Researcher: The target is the YueH-like protein from Salinicoccus, and the binder is a nanobody, with residues numbered straight along each chain.
Target sequence: MLQIQTSINDARMPVFIFPHEERNTYIVSIPDMNFSLEYSRALTEADQAEEIVLHLFNVMDEAACEAVARDITRATSTK
Starting nanobody sequence: QVQLVESGGGSVQPGGSLRLSCVVSGYTGGLFFKGWFRQVPGKGLEWVSGIFGYNNWKYYADSVKGRFTISQDNAKNTVYLQMNSLKPEDTAMYYCAAAPQPGDSSLGGLYWGKGTQVTVSS

The predicted pose of the binder on its target:
């Protein structure tokens, strides 16, 4: 699993990334935002980011969604 | 090798309580993460609660805060989830997961249990 820090509304908060190898997925959790999402690792990096953005819109504005999704996908792509 | 075995699932009525246990075997080092996930039928896995680091830093999903309590007994290599005030929406397969450490040059290993069913219905 990975732990990263991200900035949401000028607050730094932890993001936890849990790989599930048998399902070929990541589970992303942002507990302080009540956010959890499972998405496929088979998606391209761009499609993973889009999936994350689509679900983050429920809890933050578009610019923040894109920045947080980029932080997450960069963390998983450098592995 | 490393095995996580969940127990304590079952059927209860709304407002009831259950205590889940997860016994970790085949691992002699420290575990950085120990936690619980659940899967409602037809949906993806969602994170429920976790203990991070060796110093008991605990997190909960908002949907379970105040109702669920995570704890551990390191002498027994066991992590617990006390579930109180259970609701029908808590019905799911509950999975234990554990990781030795977060990856810095890799994603790191994550071990999964086989799950234990929790059913909350009248």
């Amino acid at each position: 699993m990975l732990q990263i820090q991200t900035s949401i509304n000028d607050a730094r908060m932890p993001v936890f990334i849990f790989p599930h190898e048998e399902r070929n997925t990541y589970i992303v959790s942002i507990p302080d935002m009540n956010f959890s999402l499972e998405y496929s690792r088979a998606l391209t990096e761009a499609d993973q980011a889009e999936e994350i953005v689509l679900h983050l819109f429920n809890v933050m504005d578009e610019a923040a969604c894109e920045a947080v999704a980029r932080d997450i996908t960069r963390a998983t792509s450098t592995k | 090798q490393v095995q996580l075995v969940e127990s304590g699932g079952g059927s209860v009525q709304p407002g009831g309580s259950l205590r889940l246990s997860c016994v970790v075997s085949g691992y002699t080092g420290g575990l950085f993460f120990k936690g619980w996930f659940r899967q409602v039928p037809g949906k993806g896995l969602e994170w429920v609660s976790g203990i991070f680091g060796y110093n008991n830093w605990k997190y909960y999903a908002d949907s379970v805060k105040g109702r669920f309590t995570i704890s551990q007994d390191n002498a027994k290599n066991t992590v617990y989830l006390q579930m109180n005030s259970l609701k029908p929406e808590d019905t799911a397969m509950y999975y234990c997961a554990a990781a030795p450490q977060p990856g810095d040059s890799s994603l790191g290993g994550l071990y999964w249990g086989k799950g234990t069913q929790v059913t909350v219905s009248s």
All structures and binding outcomes here are computational estimates from modelled interfaces, and nothing has been measured.

Researcher: Trial 1 is S106M/L107S/G109I, all in CDR3. In the starting design, L107 makes a backbone-to-backbone H-bond with the target's M1 and lies against its L2, P19, Y26 and K79, while S106 and G109 make only slight contact. Does the substitution improve affinity for the target?

Modeller: No, predicted affinity drops, and by a large margin. The model finds no arrangement it can trust, so there are no new contacts to read. Serine offers far less greasy surface than leucine, which may contribute, but the three changes can't be separated. The starting design remains the current lead.

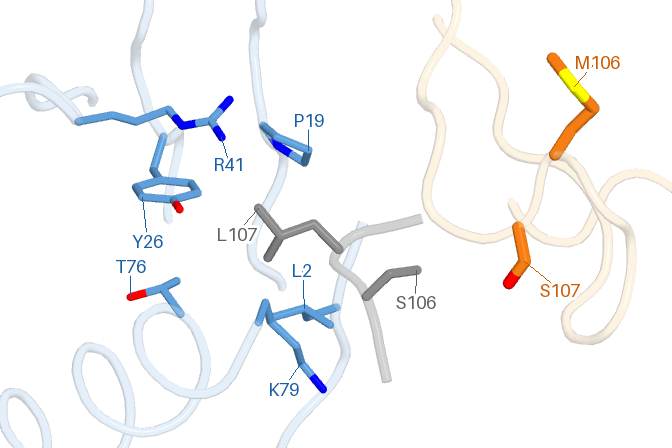
Close-up of L107S/S106M near target residues L2, P19, Y26 and K79, with old side chains in gray, new ones in orange and the target in blue. Only one of the repeated predictions is pictured each time, with dashes for its possible hydrogen bonds; the text follows the consensus of the predictions, so the two can differ.

Researcher: Trial 2 is A99W/P102F/L110V, again in CDR3. A99 sits against the target's M1, P102 lightly meets M1 and Q3, and L110 covers F18 and P19. Does this make a weaker binder?

Modeller: Yes, a much weaker one is predicted, with no dependable pose. Two small residues become large aromatics at once, so crowding near M1 is a reasonable inference, though the trial can't say which change matters. The current lead is unchanged.

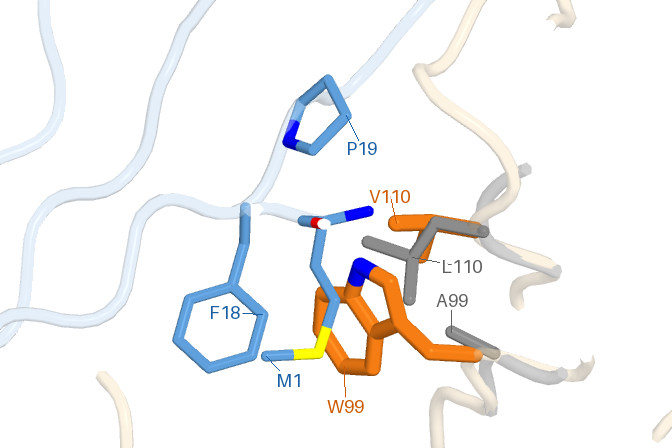
Close-up of A99W/L110V beside target residues M1, F18 and P19.

Researcher: Trial 3 is S106V/L107Y. It keeps S106's light touch on the target's L2 and K79 in question, along with L107's backbone H-bond to M1 and its contacts with L2, P19, Y26 and K79. Will the target be bound less tightly?

Modeller: Yes, less tightly, according to the prediction. V106 now covers L2, P19 and Y26, while Y107 turns to the target's R41, and the backbone H-bond between the binder's G103 and M1 disappears. Since V106 takes over much of the leucine's role, the contacts only partly explain the drop. Tyrosine's polar hydroxyl may suit this greasy patch less well. The starting design still leads.

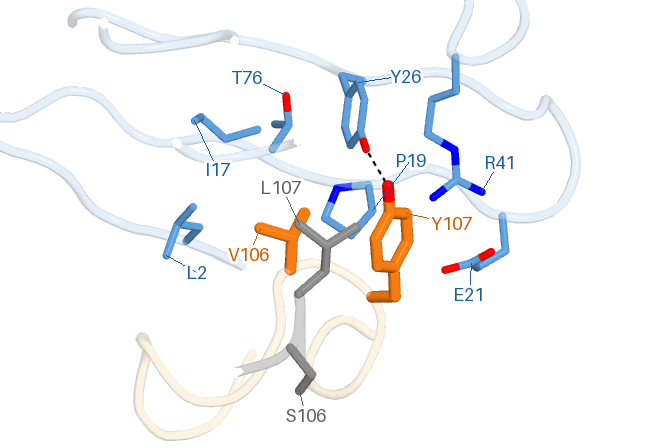
Close-up of L107Y/S106V around target residues L2, P19, Y26 and R41.

Researcher: Trial 4 pairs F33I in CDR1 with L110W in CDR3. F33 rests on the target's M1 and F18, and L110 on F18 and P19. Does affinity improve?

Modeller: No, a large loss is predicted, and the binding pose can't be relied on. Isoleucine has no aromatic ring to set against F18, and tryptophan is much bulkier than leucine. Either could be at fault, and nothing here isolates one. The lead stays put.

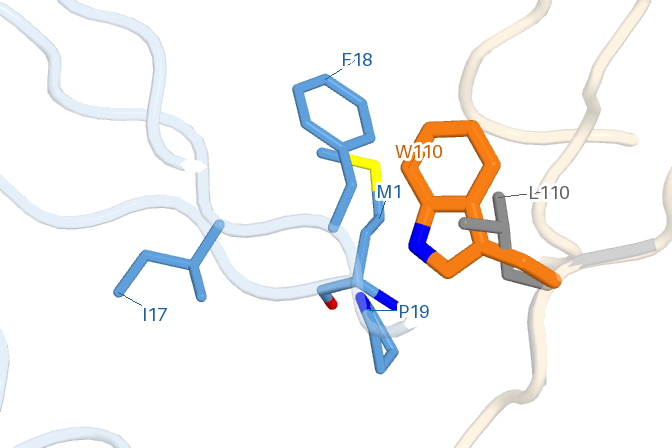
Close-up of L110W with target residues M1, I17, F18 and P19.

Researcher: Trial 5 is F52W/A99R. F52, in CDR2, packs against the target's F16 and F18, and A99, in CDR3, against M1. Is the result a weaker binder?

Modeller: Yes, it is predicted to be far weaker, again without a credible pose. Arginine brings both bulk and charge to a spot where a small alanine meets greasy M1, which is a likely problem. The effect of F52W can't be told apart from it. The current lead holds.

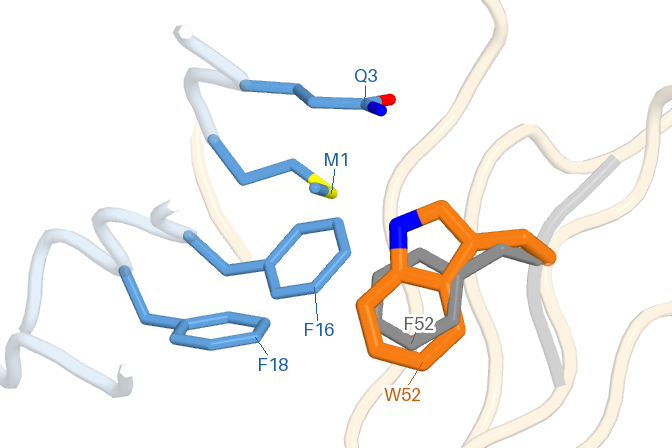
Close-up of F52W facing target residues M1, Q3, F16 and F18.

Researcher: Trial 6 is F33L/G103K/S106N. F33 covers the target's M1 and F18, G103 shares a backbone-to-backbone H-bond with M1, and S106 grazes L2 and K79. Is the target held less tightly afterwards?

Modeller: Yes, much less tightly in the prediction, and the interface can't be modelled with confidence. Lysine places a charge beside greasy M1, and leucine lacks the phenyl ring. Both are plausible causes, but they arrive together. The starting design is still the one to beat.

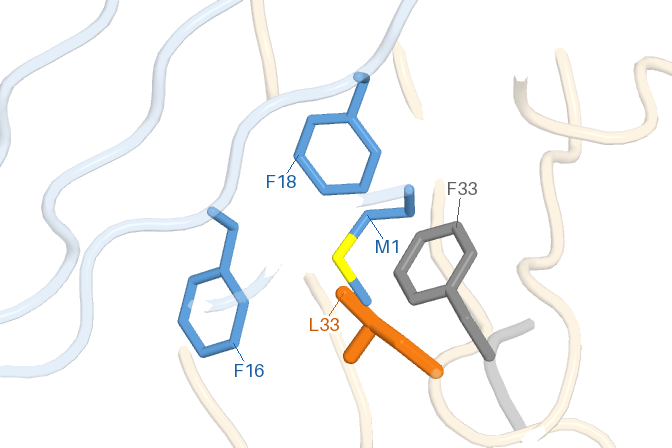
Close-up of F33L next to target residues M1, F16 and F18.

Researcher: Trial 7 is F32R/F33M/P102G. In CDR1, F32 lies on the target's M1 and F33 on M1 and F18. In CDR3, P102 makes slight contact with M1 and Q3. Does this improve affinity?

Modeller: No, predicted affinity falls steeply, and no reliable complex emerges. The triple substitution removes both CDR1 rings and sets a positive charge where F32 met M1, which probably hurts. How much P102G adds is unknown. The lead doesn't change.

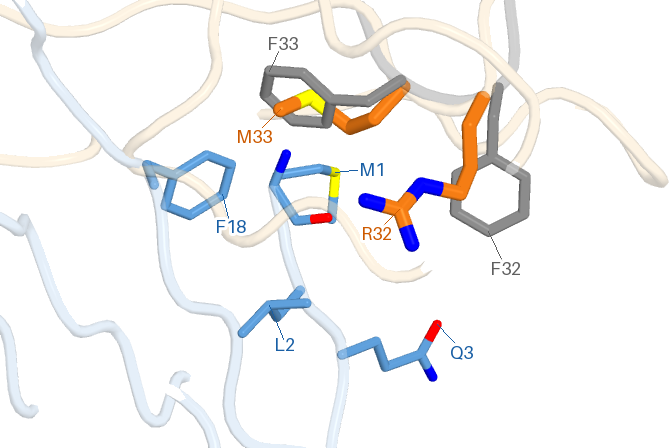
Close-up of F32R/F33M near target residues M1, L2, Q3 and F18.

Researcher: Trial 8 combines F33L with G108Y. F33 sits on the target's M1 and F18, while G108, in CDR3, comes only lightly near M1 and P19. Does the binder get weaker?

Modeller: Yes, markedly weaker by prediction, with the pose left uncertain. Leucine gives up the ring at position 33, and tyrosine is far larger than glycine at 108. The trial doesn't show which counts for more. The current lead remains.

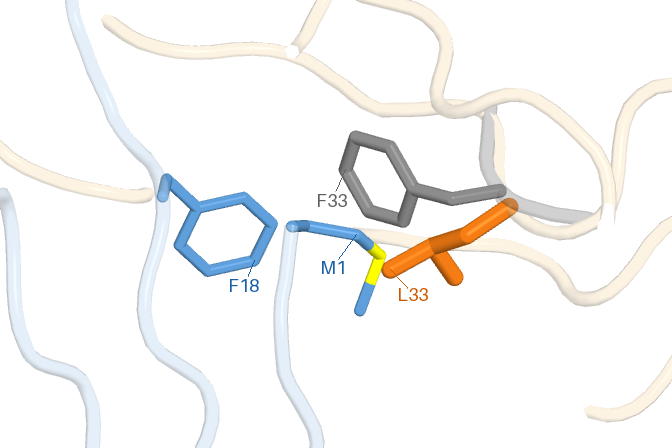
Close-up of F33L with target residues M1 and F18.

Researcher: Trial 9 is L107F/L110F. L107 has its backbone H-bond to the target's M1 and contacts with L2, P19, Y26 and K79, and L110 covers F18 and P19. Will the target be bound less tightly?

Modeller: No, about equally tightly, as far as the model can tell. F107 loses steady contact with the target, whereas F110 keeps F18 and P19 and adds M1. The larger ring at 110 may offset what is lost at 107. With no gain predicted, neither substitution is carried forward.

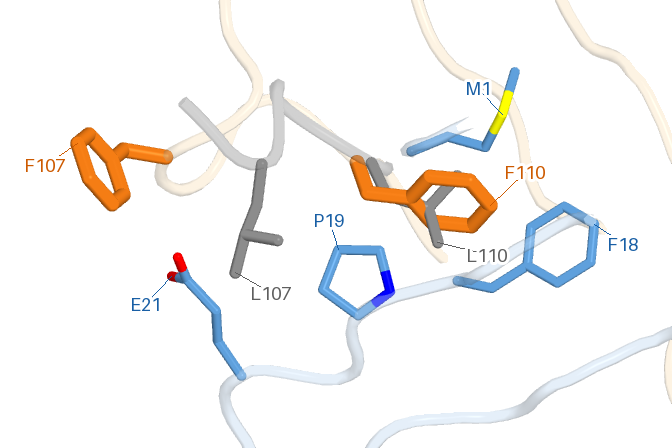
Close-up of L107F/L110F around target residues M1, F18, P19 and E21.

Researcher: Trial 10 is Y59H/S106G/L107Y. Y59, in CDR2, packs against the target's P31. S106 brushes L2 and K79, and L107 has the contacts just described. Does affinity improve?

Modeller: No, a large drop is expected, and the model can't place the binder securely. Histidine's smaller, more polar ring may cover P31 less well. L107Y also featured in the weaker trial 3, so it is another suspect, not a proven cause. The starting design keeps the lead.

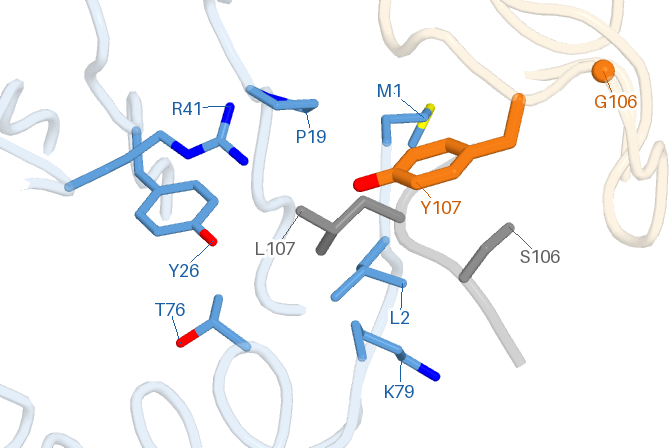
Close-up of L107Y/S106G near target residues M1, L2, P19, Y26 and K79.

Researcher: Trial 11 is G109R/L110I, neighbours in CDR3. G109 only skims the target's M1, and L110 lies on F18 and P19. Does this weaken the binder?

Modeller: Not weaker; stronger, by prediction. I110 keeps F18 and P19, and R109 still only skims M1. Meanwhile the G103 backbone H-bond to M1 is lost and L107 leaves P19. The contacts therefore don't explain the gain, beyond showing that isoleucine, as greasy as leucine, fits at 110. Both substitutions are carried forward in a new current lead.

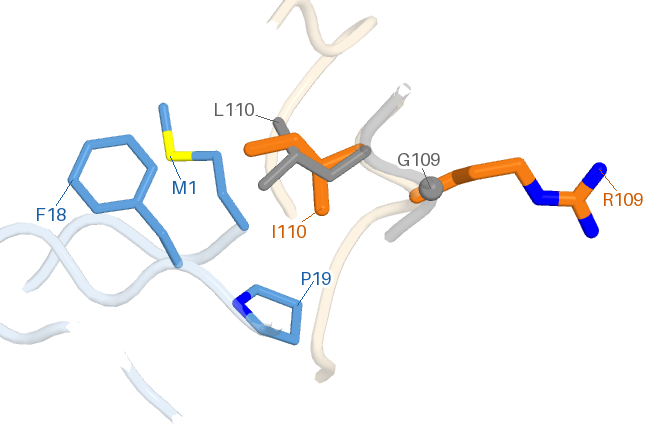
Close-up of L110I/G109R beside target residues M1, F18 and P19.

Researcher: Trial 12 puts F33I/G103F into that lead. F33 still covers the target's M1 and F18, and G103 now has only light contact with M1 and L2. Is the target bound less tightly?

Modeller: Yes, far less tightly in the prediction, and no trustworthy pose comes out. The ring at 33 is gone once more, which may matter, but a bulky phenylalanine replaces glycine at the same time. The trial 11 design stays in the lead.

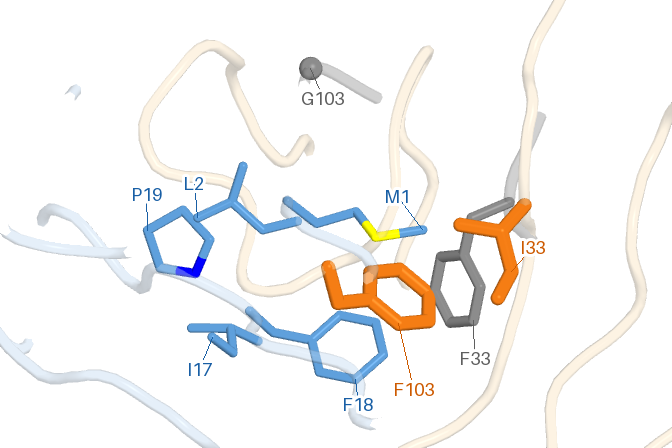
Close-up of F33I/G103F near target residues M1, L2, F18 and P19.

Researcher: Trial 13 is L107I/R109Q. L107 now packs against the target's L2 and Y26, and R109 barely reaches M1. Does affinity improve?

Modeller: No, predicted affinity drops. I107 keeps L2 and Y26 and adds P19, Q109 is as marginal as the arginine was, and L45 picks up E38. Elsewhere, W47 leaves F18 and P31, and F52 leaves M1. Those framework and CDR2 losses may outweigh the local gains, though why they follow from these substitutions is unclear. The lead stands.

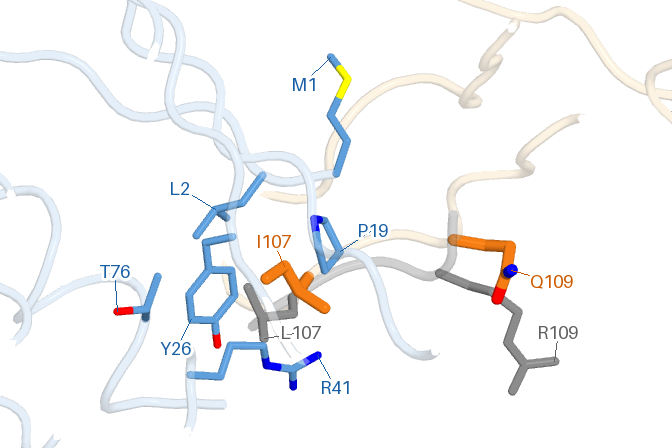
Close-up of L107I/R109Q around target residues M1, L2, P19 and Y26.

Researcher: Trial 14 is F33I/P102M/D104Y. F33 meets the target's M1 and F18, P102 touches M1 slightly, and D104 has no steady contact. Does this make a weaker binder?

Modeller: Yes, a weaker one is predicted. Y104 gains a backbone-to-backbone H-bond with Q3 and packs against it, and L107 regains P19. Against that, I33 holds M1 but not F18, M102 makes no steady contact, and F32 comes away from M1. Losing aromatic cover in CDR1 probably costs more than the new Q3 contact returns. The trial 11 design still leads.

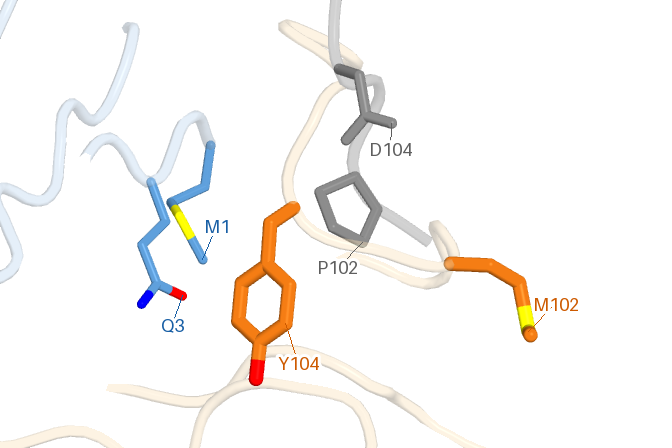
Close-up of D104Y/P102M with target residues M1 and Q3.

Researcher: Trial 15 is F33S/F52I/S106P. F33 covers the target's M1 and F18, F52 packs against M1 and F16, and S106 grazes L2 and K79. Will the target be held less tightly?

Modeller: No, more tightly, the prediction says. S33 keeps M1 but gives up F18, I52 keeps both M1 and F16, and P106 has no steady contact. L45 gains E38 and I110 gains M1, while L107 lets go of L2 and Y26. Proline's stiffness might steady the loop, but the contacts can't confirm that or divide the credit. All three substitutions enter the new current lead.

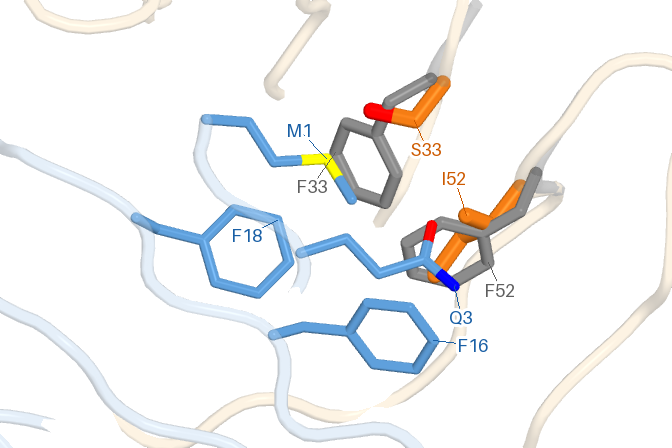
Close-up of F52I/F33S near target residues M1, Q3, F16 and F18.

Researcher: Trial 16 is S33F/G103W, which returns phenylalanine to position 33. In the current lead S33 touches the target's M1, and G103 touches nothing steadily. Does affinity improve?

Modeller: Yes, improved affinity is predicted. F33 covers M1 and F18 again, and W103 packs against M1 and L2. W47 gains F16 but loses P31 and its backbone H-bond to S36, and Y59 leaves F16. Two large aromatics on a greasy patch are a likely source of the gain, with the split between them unknown. Both are carried forward, giving a new current lead.

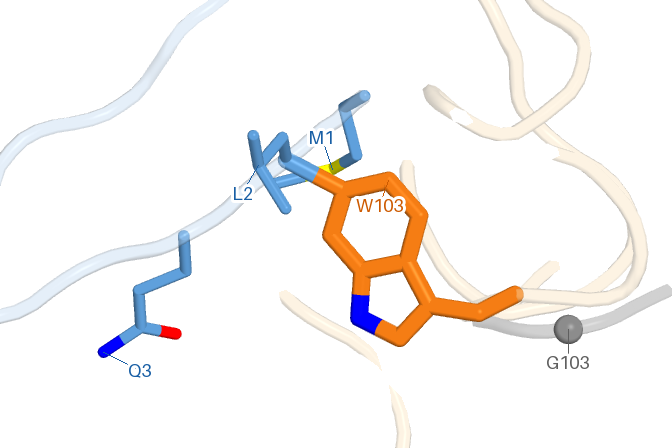
Close-up of G103W against target residues M1, L2 and Q3.

Researcher: Trial 17 is F33A/P106D/G108F. F33 sits on the target's M1 and F18, P106 has no steady contact, and G108 only nears M1. Is this a weaker binder?

Modeller: Yes, weaker, on the model's estimate. F108 reaches P19, E46 gains S36, W47 regains P31 and Y59 regains F16. But A33 and D106 make no steady contact, F32 leaves M1, I52 leaves F16, and the H-bond from Q39 to R23 is lost. Alanine is probably too small to replace the ring at 33. The trial 16 design keeps the lead.

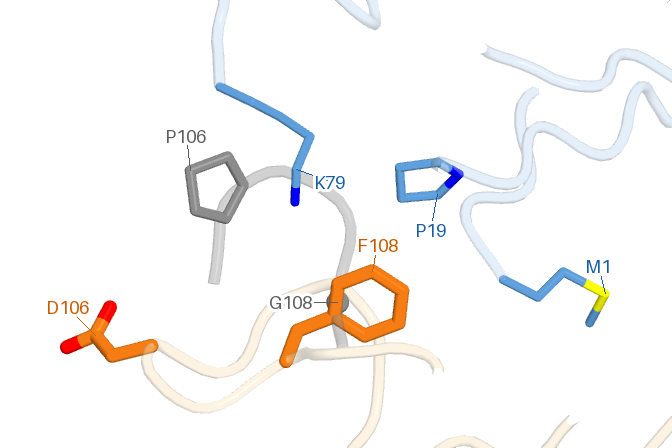
Close-up of G108F/P106D with target residues M1, P19 and K79.

Researcher: Trial 18 is P102V/P106L. P102 has slight contact with the target's M1, and P106 has none that is steady. Is the target bound less tightly?

Modeller: Yes, much less tightly by prediction, with no pose worth trusting. The old contacts are too slight to explain so large a loss. Removing two prolines may loosen the loop, but that is only an inference. The lead is unchanged.

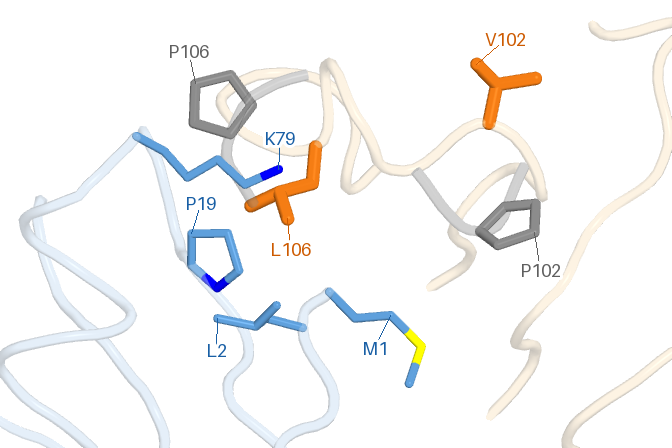
Close-up of P106L/P102V near target residues M1, L2, P19 and K79.

Researcher: Which design finishes best, and how does it differ from the start?

Modeller: The trial 16 design does, and its predicted binding is far better than the starting design's. It carries F52I/G103W/S106P/G109R/L110I, with F33 back in place.
Final nanobody sequence: QVQLVESGGGSVQPGGSLRLSCVVSGYTGGLFFKGWFRQVPGKGLEWVSGIIGYNNWKYYADSVKGRFTISQDNAKNTVYLQMNSLKPEDTAMYYCAAAPQPWDSPLGRIYWGKGTQVTVSS

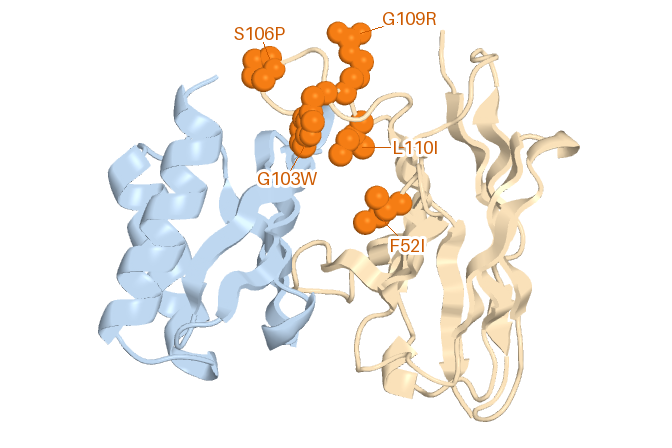
The whole final complex, with the target in pale blue, the binder in pale orange and the side chains that differ from the start as orange spheres.

Researcher: So what does this target want from a binder?

Modeller: The predictions favor greasy, well-fitted side chains over the target's M1, L2, F16, F18, P19 and I27. The framework supplies much of that through F37, L45, W47 and W112, with L45's backbone also H-bonded to E38. None of these was varied, so keeping them is prudent, not proven.

In CDR1, aromatic residues look best. F32 covers M1, and F33 covers M1 and F18. Isoleucine, leucine, methionine and alanine at 33 all appear in weaker combinations. Serine appears in a stronger one, so the ring is favored but not strictly required.

In CDR3, tryptophan at 103 suits M1 and L2, whereas lysine and phenylalanine there came with losses, each alongside a change at F33. Position 110 wants a mid-sized greasy residue: isoleucine does well, phenylalanine came out level, and valine and tryptophan sat in much weaker designs. Leucine at 107 is the safe choice, since no replacement tried there came with a gain.

Some favored residues touch the target little: proline at 102 and 106, and arginine at 109. Their benefit isn't explained by contacts, and no trial isolates it. In CDR2, isoleucine at 52 works against F16, and Y59 is worth keeping over P31.

What to avoid is bulk or charge at A99, charge at F32, and changing several contact residues at once, which leaves the cause of any loss unclear.